# Fitting a nanobody to a helix-turn-helix domain

The surface covered by this nanobody was a largely helical face of a helix-turn-helix domain from Pseudomonadota, where aromatic rings and small side chains lay among glutamates and glutamines. All structures here were modeled, so every effect on binding should be read as a prediction, with no measurement behind it.

Target sequence: MIAGREVISSIEALMQARTLYRDANLTLGRLARRAGIPARQISGAINRTTGKNVSQYVNEFRIAEACQLLQSTDKPVAAIMFEAGFQTKSNFNREFRRVTGLSPVEWRQQKSGAA

Starting nanobody: DVQLVESGGGLVQAGGSLRVSCAASGRSVLIPASGWFRQAPGKEREFVAAINFLTGKTYYADSVKGRFTISRDSAKNTVYLQMNSLKPEDTAVYYCAAIASVSATDPRDEDNYNYWGQGTQVTVSS

Predicted structure:
């Protein structure tokens, strides 16, 4: 008996073990096995609760970590991209702009200026 | 885990201003958003303001719009609530809270918050 918000809570707990979303090869199947929840139930809960597909949802964790690293370190954007679990610059830049509204360089510059 | 510590509460006369602060410390956990809630004696805790750290978007309860401003100092890992034109109705314990989830679509819903501070008292005298 798992309501959609309980499914989301279980997945969020797994994502706080940062290695899960950092795995560029993470699949819905692997997520389902790790969570102990059928894959269809996970994708359905994410879509109903957030309006996103699983890929977008996982990428939001990756972008959140990328933002934290951009703010707290001097690491090059490319290094941060790979550490967060992205494999290509085009995917990273697209998802970064989707989530934050800015490019990674713009975002870092804005947050540094606010310091 | 994350620890949240509020400061800056106190006694102020109606029409006055006060700034409360929330400092986050502890082991790194992804924190996409943070907010303020308040609870007056005998009332339910209610949403006051929130900020999404990824987008910079801010959210306010209708009762405080135009009077309160939430902001963040990313270098100090600190969130502020600037409270202007204070009214006796603003008297409450103010709680800082943080969302450790990207799935939390409504930062006004207190059930989406994973970490809570102990609160700071704000008292507005007439």
């Amino acid at each position: 008996m798992i309501a959609g918000r309980e499914v989301i809570s279980s997945i969020e707990a797994l994502m706080q073990a940062r290695t899960l979303y950092r795995d560029a090869n993470l699949t819905l199947g692997r997520l389902a096995r790790r969570a102990g929840i059928p894959a269809r139930q996970i994708s359905g809960a994410i879509n109903r609760t957030t309006g996103k597909n699983v890929s977008q949802y996982v990428n939001e964790f990756r972008i959140a970590e990328a933002c934290q690293l951009l703010q707290s370190t001097d690491k090059p954007v490319a290094a941060i991209m790979f550490e967060a679990g992205f494999q290509t610059k085009s995917n990273f830049n697209r998802e970064f702009r989707r989530v934050t509204g800015l490019s990674p360089v713009e975002w870092r510059q804005q947050k540094s200026g606010a310091a | 885990d994350v620890q949240l510590v509020e400061s800056g509460g106190g006694l102020v006369q109606a029409g006055g201003s006060l700034r409360v602060s929330c400092a986050a410390s502890g082991r790194s956990v992804l924190i996409p958003a943070s907010g303020w809630f308040r609870q007056a004696p005998g009332k339910e805790r209610e949403f006051v303001a929130a900020i999404n750290f990824l987008t910079g978007k801010t959210y306010y309860a209708d009762s405080v719009k135009g009077r309160f401003t939430i902001s963040r100092d990313s270098a100090k890992n600190t969130v502020y609530l600037q409270m202007n034109s204070l009214k006796p109705e603003d008297t409450a314990v103010y709680y800082c809270a943080a969302i450790a989830s990207v799935s939390a679509t409504d930062p006004r819903d207190e059930d989406n918050y994973n970490y809570w501070g102990q609160g700071t008292q704000v008292t507005v005298s007439s």

Residues were numbered sequentially along each chain, without an antibody scheme. At the start, the binder's CDR1 loop set Leu30 against target Tyr21, Phe61, Ala64 and Glu65, and CDR2 placed Leu54 on target Ala64 and Cys67. CDR3 hydrogen-bonded to target Arg5, Glu12 and Gln16, while the framework reached target Gln71. Each candidate was made from the best design so far, the incumbent, and compared with it.

## CDR3 and the surface around target Glu12

The first candidate, I99L in CDR3, was predicted to bind worse. Binder Ile99 had no steady contact with the target, and the mutant could not be placed reliably, so contacts did not explain the loss. Moving the side chain's branch point may have disturbed the loop itself.

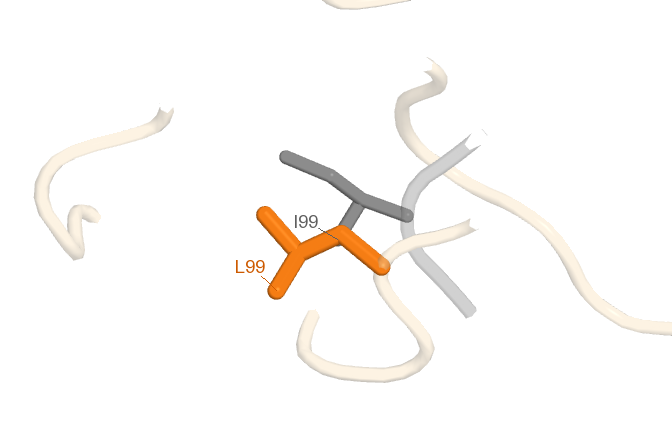
The I99L site, with no target residue near enough to draw; close-ups show old side chains in gray, new ones in orange and target residues in blue. In every panel, a dashed line is a polar contact in that particular model; the text follows the consensus of the predictions, so the two can differ.

Combining S101G and V102A in CDR3 brought a large predicted loss. Binder Ser101 had hydrogen-bonded to target Glu12, and binder Val102 had rested against target Tyr57, Glu60 and Phe61. The mutant gave no dependable arrangement. Losing a hydroxyl, shrinking a nonpolar side chain and loosening the backbone with glycine could each have contributed.

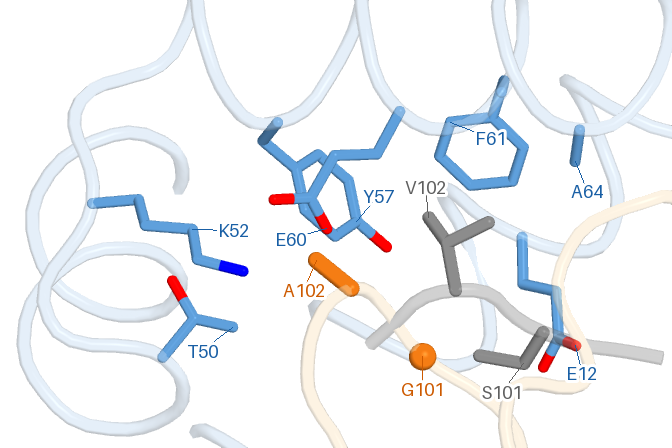
S101G and V102A, with target Glu12, Tyr57, Glu60 and Phe61 among the residues drawn.

With S103R, also in CDR3, predicted binding was sharply reduced. Binder Ser103 had hydrogen-bonded to target Glu12 through both backbone and side chain. Arginine might seem a natural partner for glutamate, but no reliable complex emerged, perhaps because the long side chain lacked room.

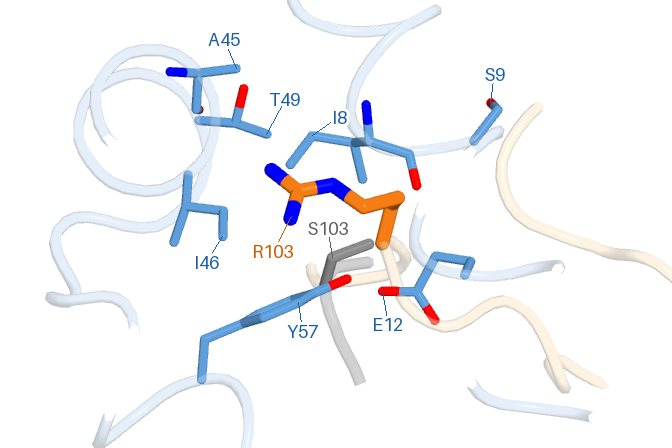
S103R laid onto the earlier design's pose, near target Ile8, Glu12, Thr49 and Tyr57.

A candidate pairing S28Y in CDR1 with S103Q was predicted to bind far worse. Binder Ser28 had only grazed target Gln68, whereas Ser103 had held target Glu12. The new side chains could not be located with confidence. Extra bulk at position 103 was a plausible cause, although the tyrosine could not be excluded.

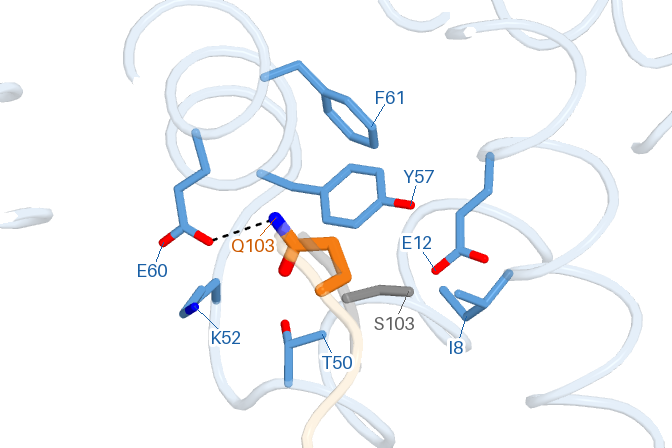
S103Q, shown with target residues including Ile8, Glu12, Thr50 and Tyr57.

## CDR2 and target Trp107

G56L in CDR2 produced a large predicted gain and became the incumbent. Binder Gly56 had made no lasting contact, but the leucine lay against target Trp107 and Gln110. A tryptophan ring offers a broad surface to an aliphatic side chain, so the gain probably came from burying more nonpolar area.

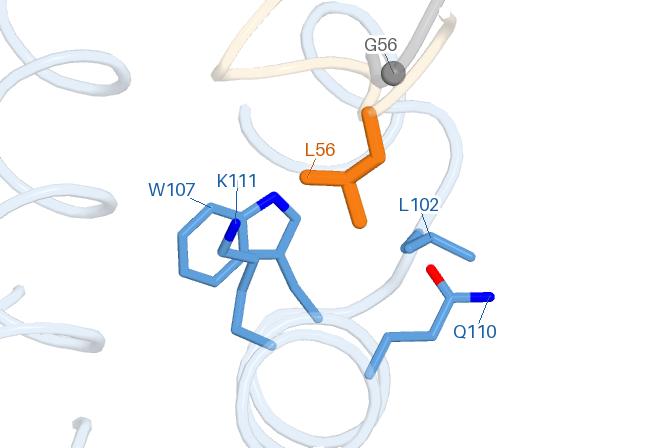
G56L beside target Leu102, Trp107, Gln110 and Lys111.

On that background, L54Y in CDR2 was predicted to be very harmful. Binder Leu54 had sat on target Ala64 and Cys67 while its backbone hydrogen-bonded to target Trp107. The tyrosine variant had no trustworthy placement. With the backbone held so near the target, a rigid ring may have been hard to accommodate.

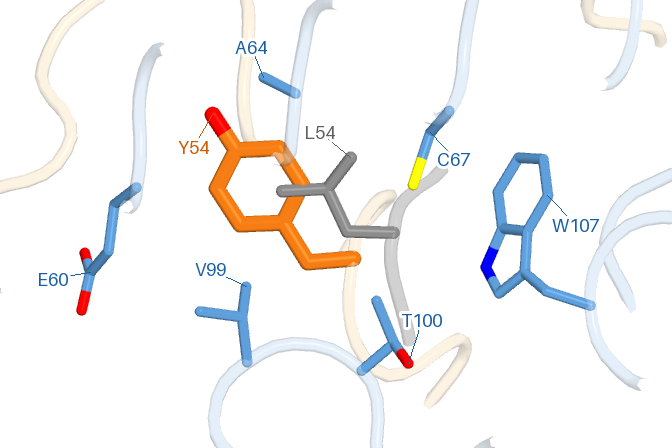
L54Y, with target Ala64, Cys67, Val99 and Trp107 among its surroundings.

## CDR1 and CDR3 on the helical face

L30I in CDR1 left predicted binding essentially unchanged, and the incumbent stayed. Isoleucine kept the backbone hydrogen bond to target Gln16 and the packing against target Tyr21, Ala64 and Glu65, though not Phe61. This patch apparently accepted either shape of a similarly sized hydrophobic residue.

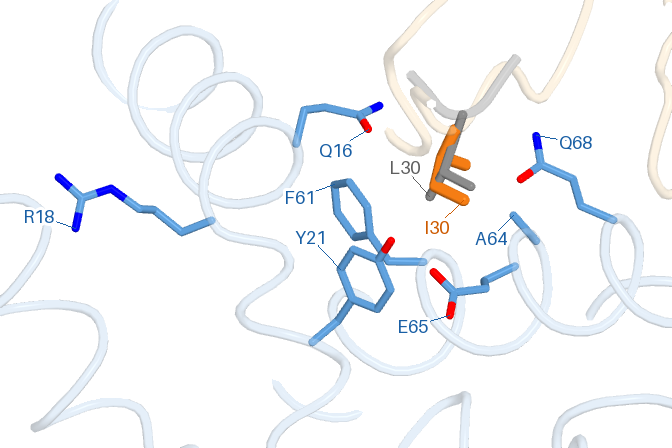
L30I amid target residues including Gln16, Tyr21, Phe61, Ala64 and Glu65.

The S103Y candidate was predicted to bind worse. In this incumbent's model, binder Ser103 only brushed target Ile8, Glu12, Thr50 and Tyr57, whereas tyrosine pressed against target Ile8, Glu12, Thr49 and Thr50. Fuller contact thus did not mean a better design. The ring may have hindered the seating of CDR3, in keeping with the other large residues tried there.

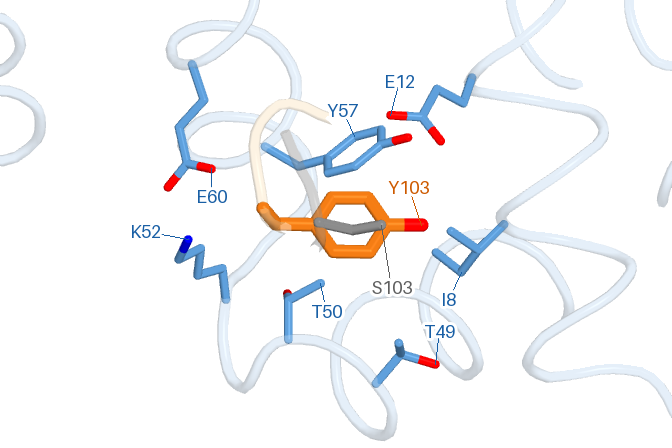
S103Y with nearby target residues, including Ile8, Glu12, Thr49 and Thr50.

Together, S28I and L30D in CDR1 greatly reduced predicted binding. Binder Ser28 had lightly touched target Gln16 and Arg18, while Leu30 had occupied the patch around target Tyr21 and Phe61. The mutant's position was uncertain. Aspartate was the likelier culprit, since it would bring a negative charge to aromatic rings and target Glu65, but neither mutation was tested alone.

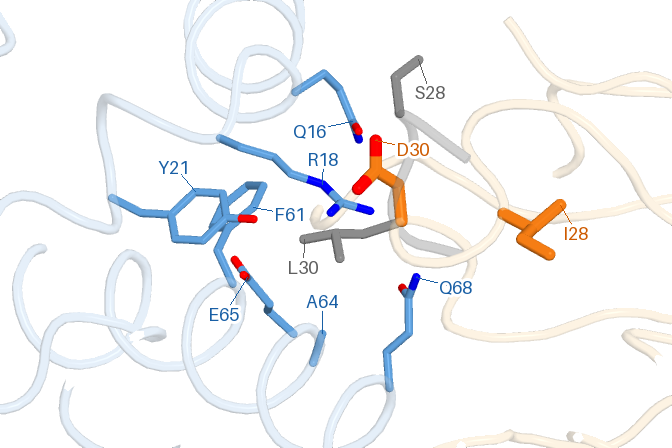
S28I and L30D laid onto the earlier design's pose, near target Gln16, Arg18, Tyr21, Phe61 and Glu65.

## The surface between target Ala64 and Trp107

L54F in CDR2 gave a large predicted loss. Like leucine, phenylalanine contacted target Ala64 and Cys67 and kept the backbone hydrogen bond to target Trp107. Elsewhere, however, binder Val102 lost its packing against target Glu60. The ring may have shifted the nanobody, though the local contacts did not account for so large an effect.

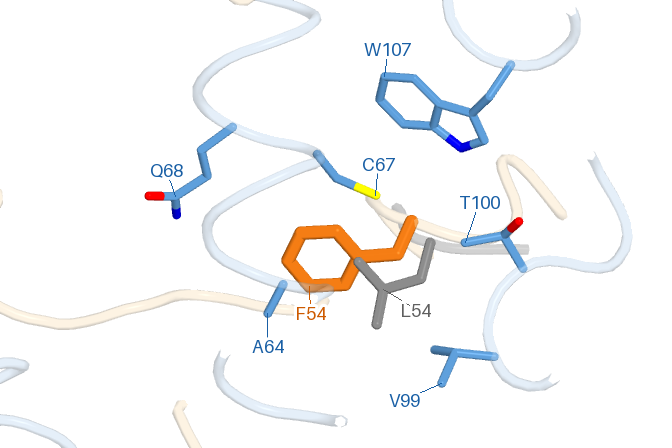
L54F, shown with target residues including Ala64, Cys67 and Trp107.

Predicted binding was improved by F53L in CDR2, which was carried forward. Both the old and new residues only skimmed target Trp107. The contacts changed in the binder's framework: Arg72 gained a hydrogen bond to the backbone of target Gln110, the Asp73 backbone gained one to target Gln71, and Ser74 moved its packing from target Gln71 to Lys111. The smaller side chain may have helped indirectly, by letting the framework settle differently.

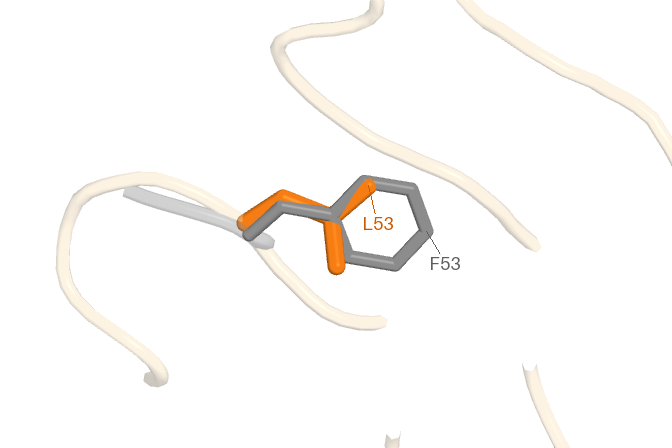
The F53L site, with no target residue close enough to be drawn.

The candidate carrying P32I in CDR1 and L54V in CDR2 was predicted to bind better and became the incumbent. Binder Pro32 had lacked a steady contact, and isoleucine just reached target Ala64. Valine retained Ala64 and the backbone bond to target Trp107 but gave up target Cys67. Binder Val102 gained a backbone hydrogen bond to target Glu12, while binder Thr55 lost its packing against target Thr100. The loops may have seated better, but neither mutation could be credited alone.

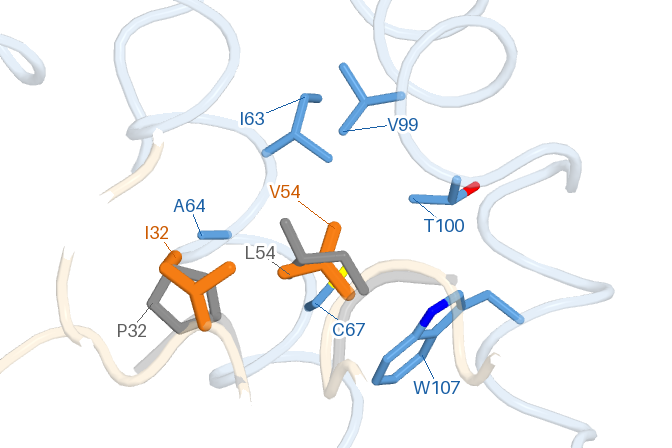
P32I and L54V, with target Ala64, Cys67, Thr100 and Trp107 among the residues drawn.

V54W was predicted to be severely harmful. The compact valine had fitted against target Ala64, with its backbone bonded to target Trp107, and the tryptophan variant yielded no convincing complex. Every aromatic residue tried at this position had now fared badly, which suggested a limit on size.

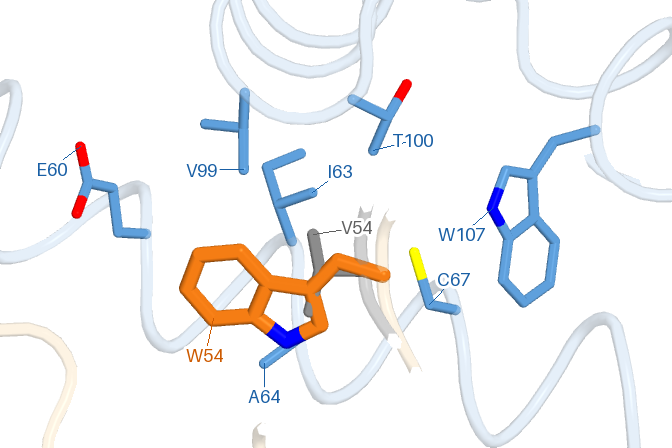
V54W near target residues including Ile63, Ala64, Cys67 and Trp107.

## The loops beside target Gln16 and Glu12

Tried on this newer incumbent, L30I was predicted to be harmless, with no clear benefit, and was not kept. Isoleucine held on to target Ala64 and Glu65, lost the packing against target Tyr21 and Phe61, and made a backbone hydrogen bond to target Gln16 that leucine by then lacked. These changes may have roughly canceled.

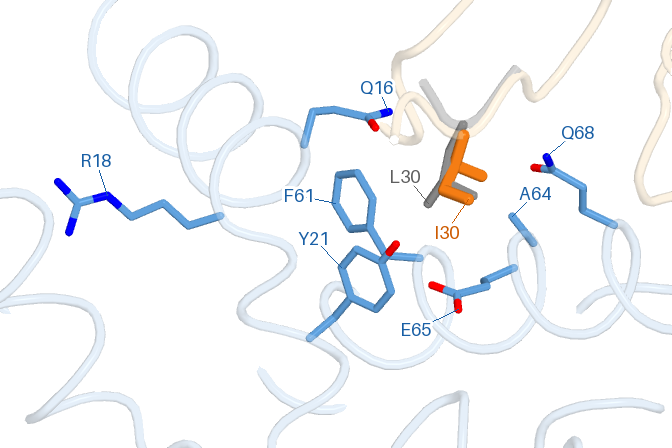
L30I in the later background, with target Gln16, Tyr21, Phe61, Ala64 and Glu65.

With S103A and P107L in CDR3, predicted binding was about the same, and the incumbent remained. Alanine preserved the backbone hydrogen bond to target Glu12 but lost the one made by serine's hydroxyl. Neither residue at binder position 107 touched the target steadily. Unless the mutations offset each other, small size seemed to matter more at position 103 than the hydroxyl did.

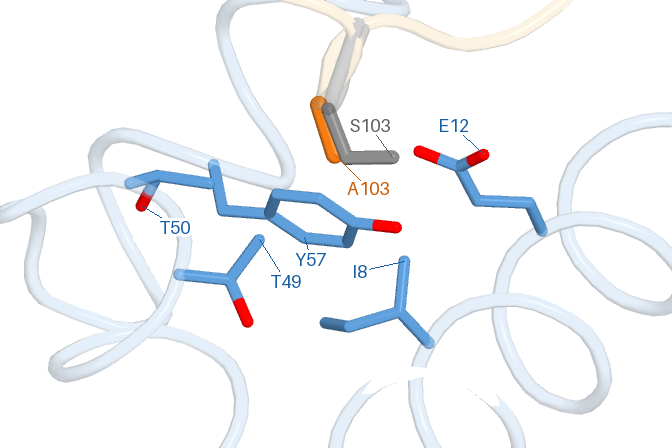
S103A beside target Ile8, Glu12, Thr49, Thr50 and Tyr57.

## The whole interface

The best design carried P32I, F53L, L54V and G56L. It was predicted to bind far better than the starting nanobody, and its interface was modeled with confidence.

Final sequence: DVQLVESGGGLVQAGGSLRVSCAASGRSVLIIASGWFRQAPGKEREFVAAINLVTLKTYYADSVKGRFTISRDSAKNTVYLQMNSLKPEDTAVYYCAAIASVSATDPRDEDNYNYWGQGTQVTVSS

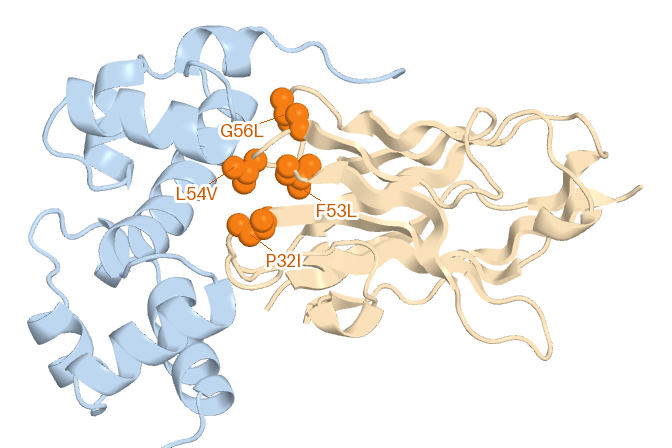
The final complex, with the target in pale blue, the binder in pale orange and side chains that differ from the start as orange spheres.

The predictions favored aliphatic side chains of modest size across the binder's loops. Position 30 took leucine or isoleucine against target Ala64 and Glu65, and position 54 took valine or leucine, with its backbone bonded to target Trp107. Leucine at 56, covering target Trp107 and Gln110, gave the clearest single gain, and leucine was preferred to phenylalanine at 53 despite little direct contact.

In CDR3, the favored design kept Val102 against target Tyr57, Glu60 and Phe61, flanked by small residues that hydrogen-bonded to target Glu12: serine at 101, and serine or apparently alanine at 103. The binder's Ala100 backbone bonded to target Gln16, and framework Arg72 and Asp73 to target Gln71.

The predictions disfavored aromatic rings at binder position 54, bulky residues at 103 and leucine at 99. On the weaker evidence of paired mutations, they also argued against a negative charge at 30 and against trimming 101 and 102 together. Added bulk paid off where a glycine had left target surface uncovered, and tended to cost where a loop already lay close.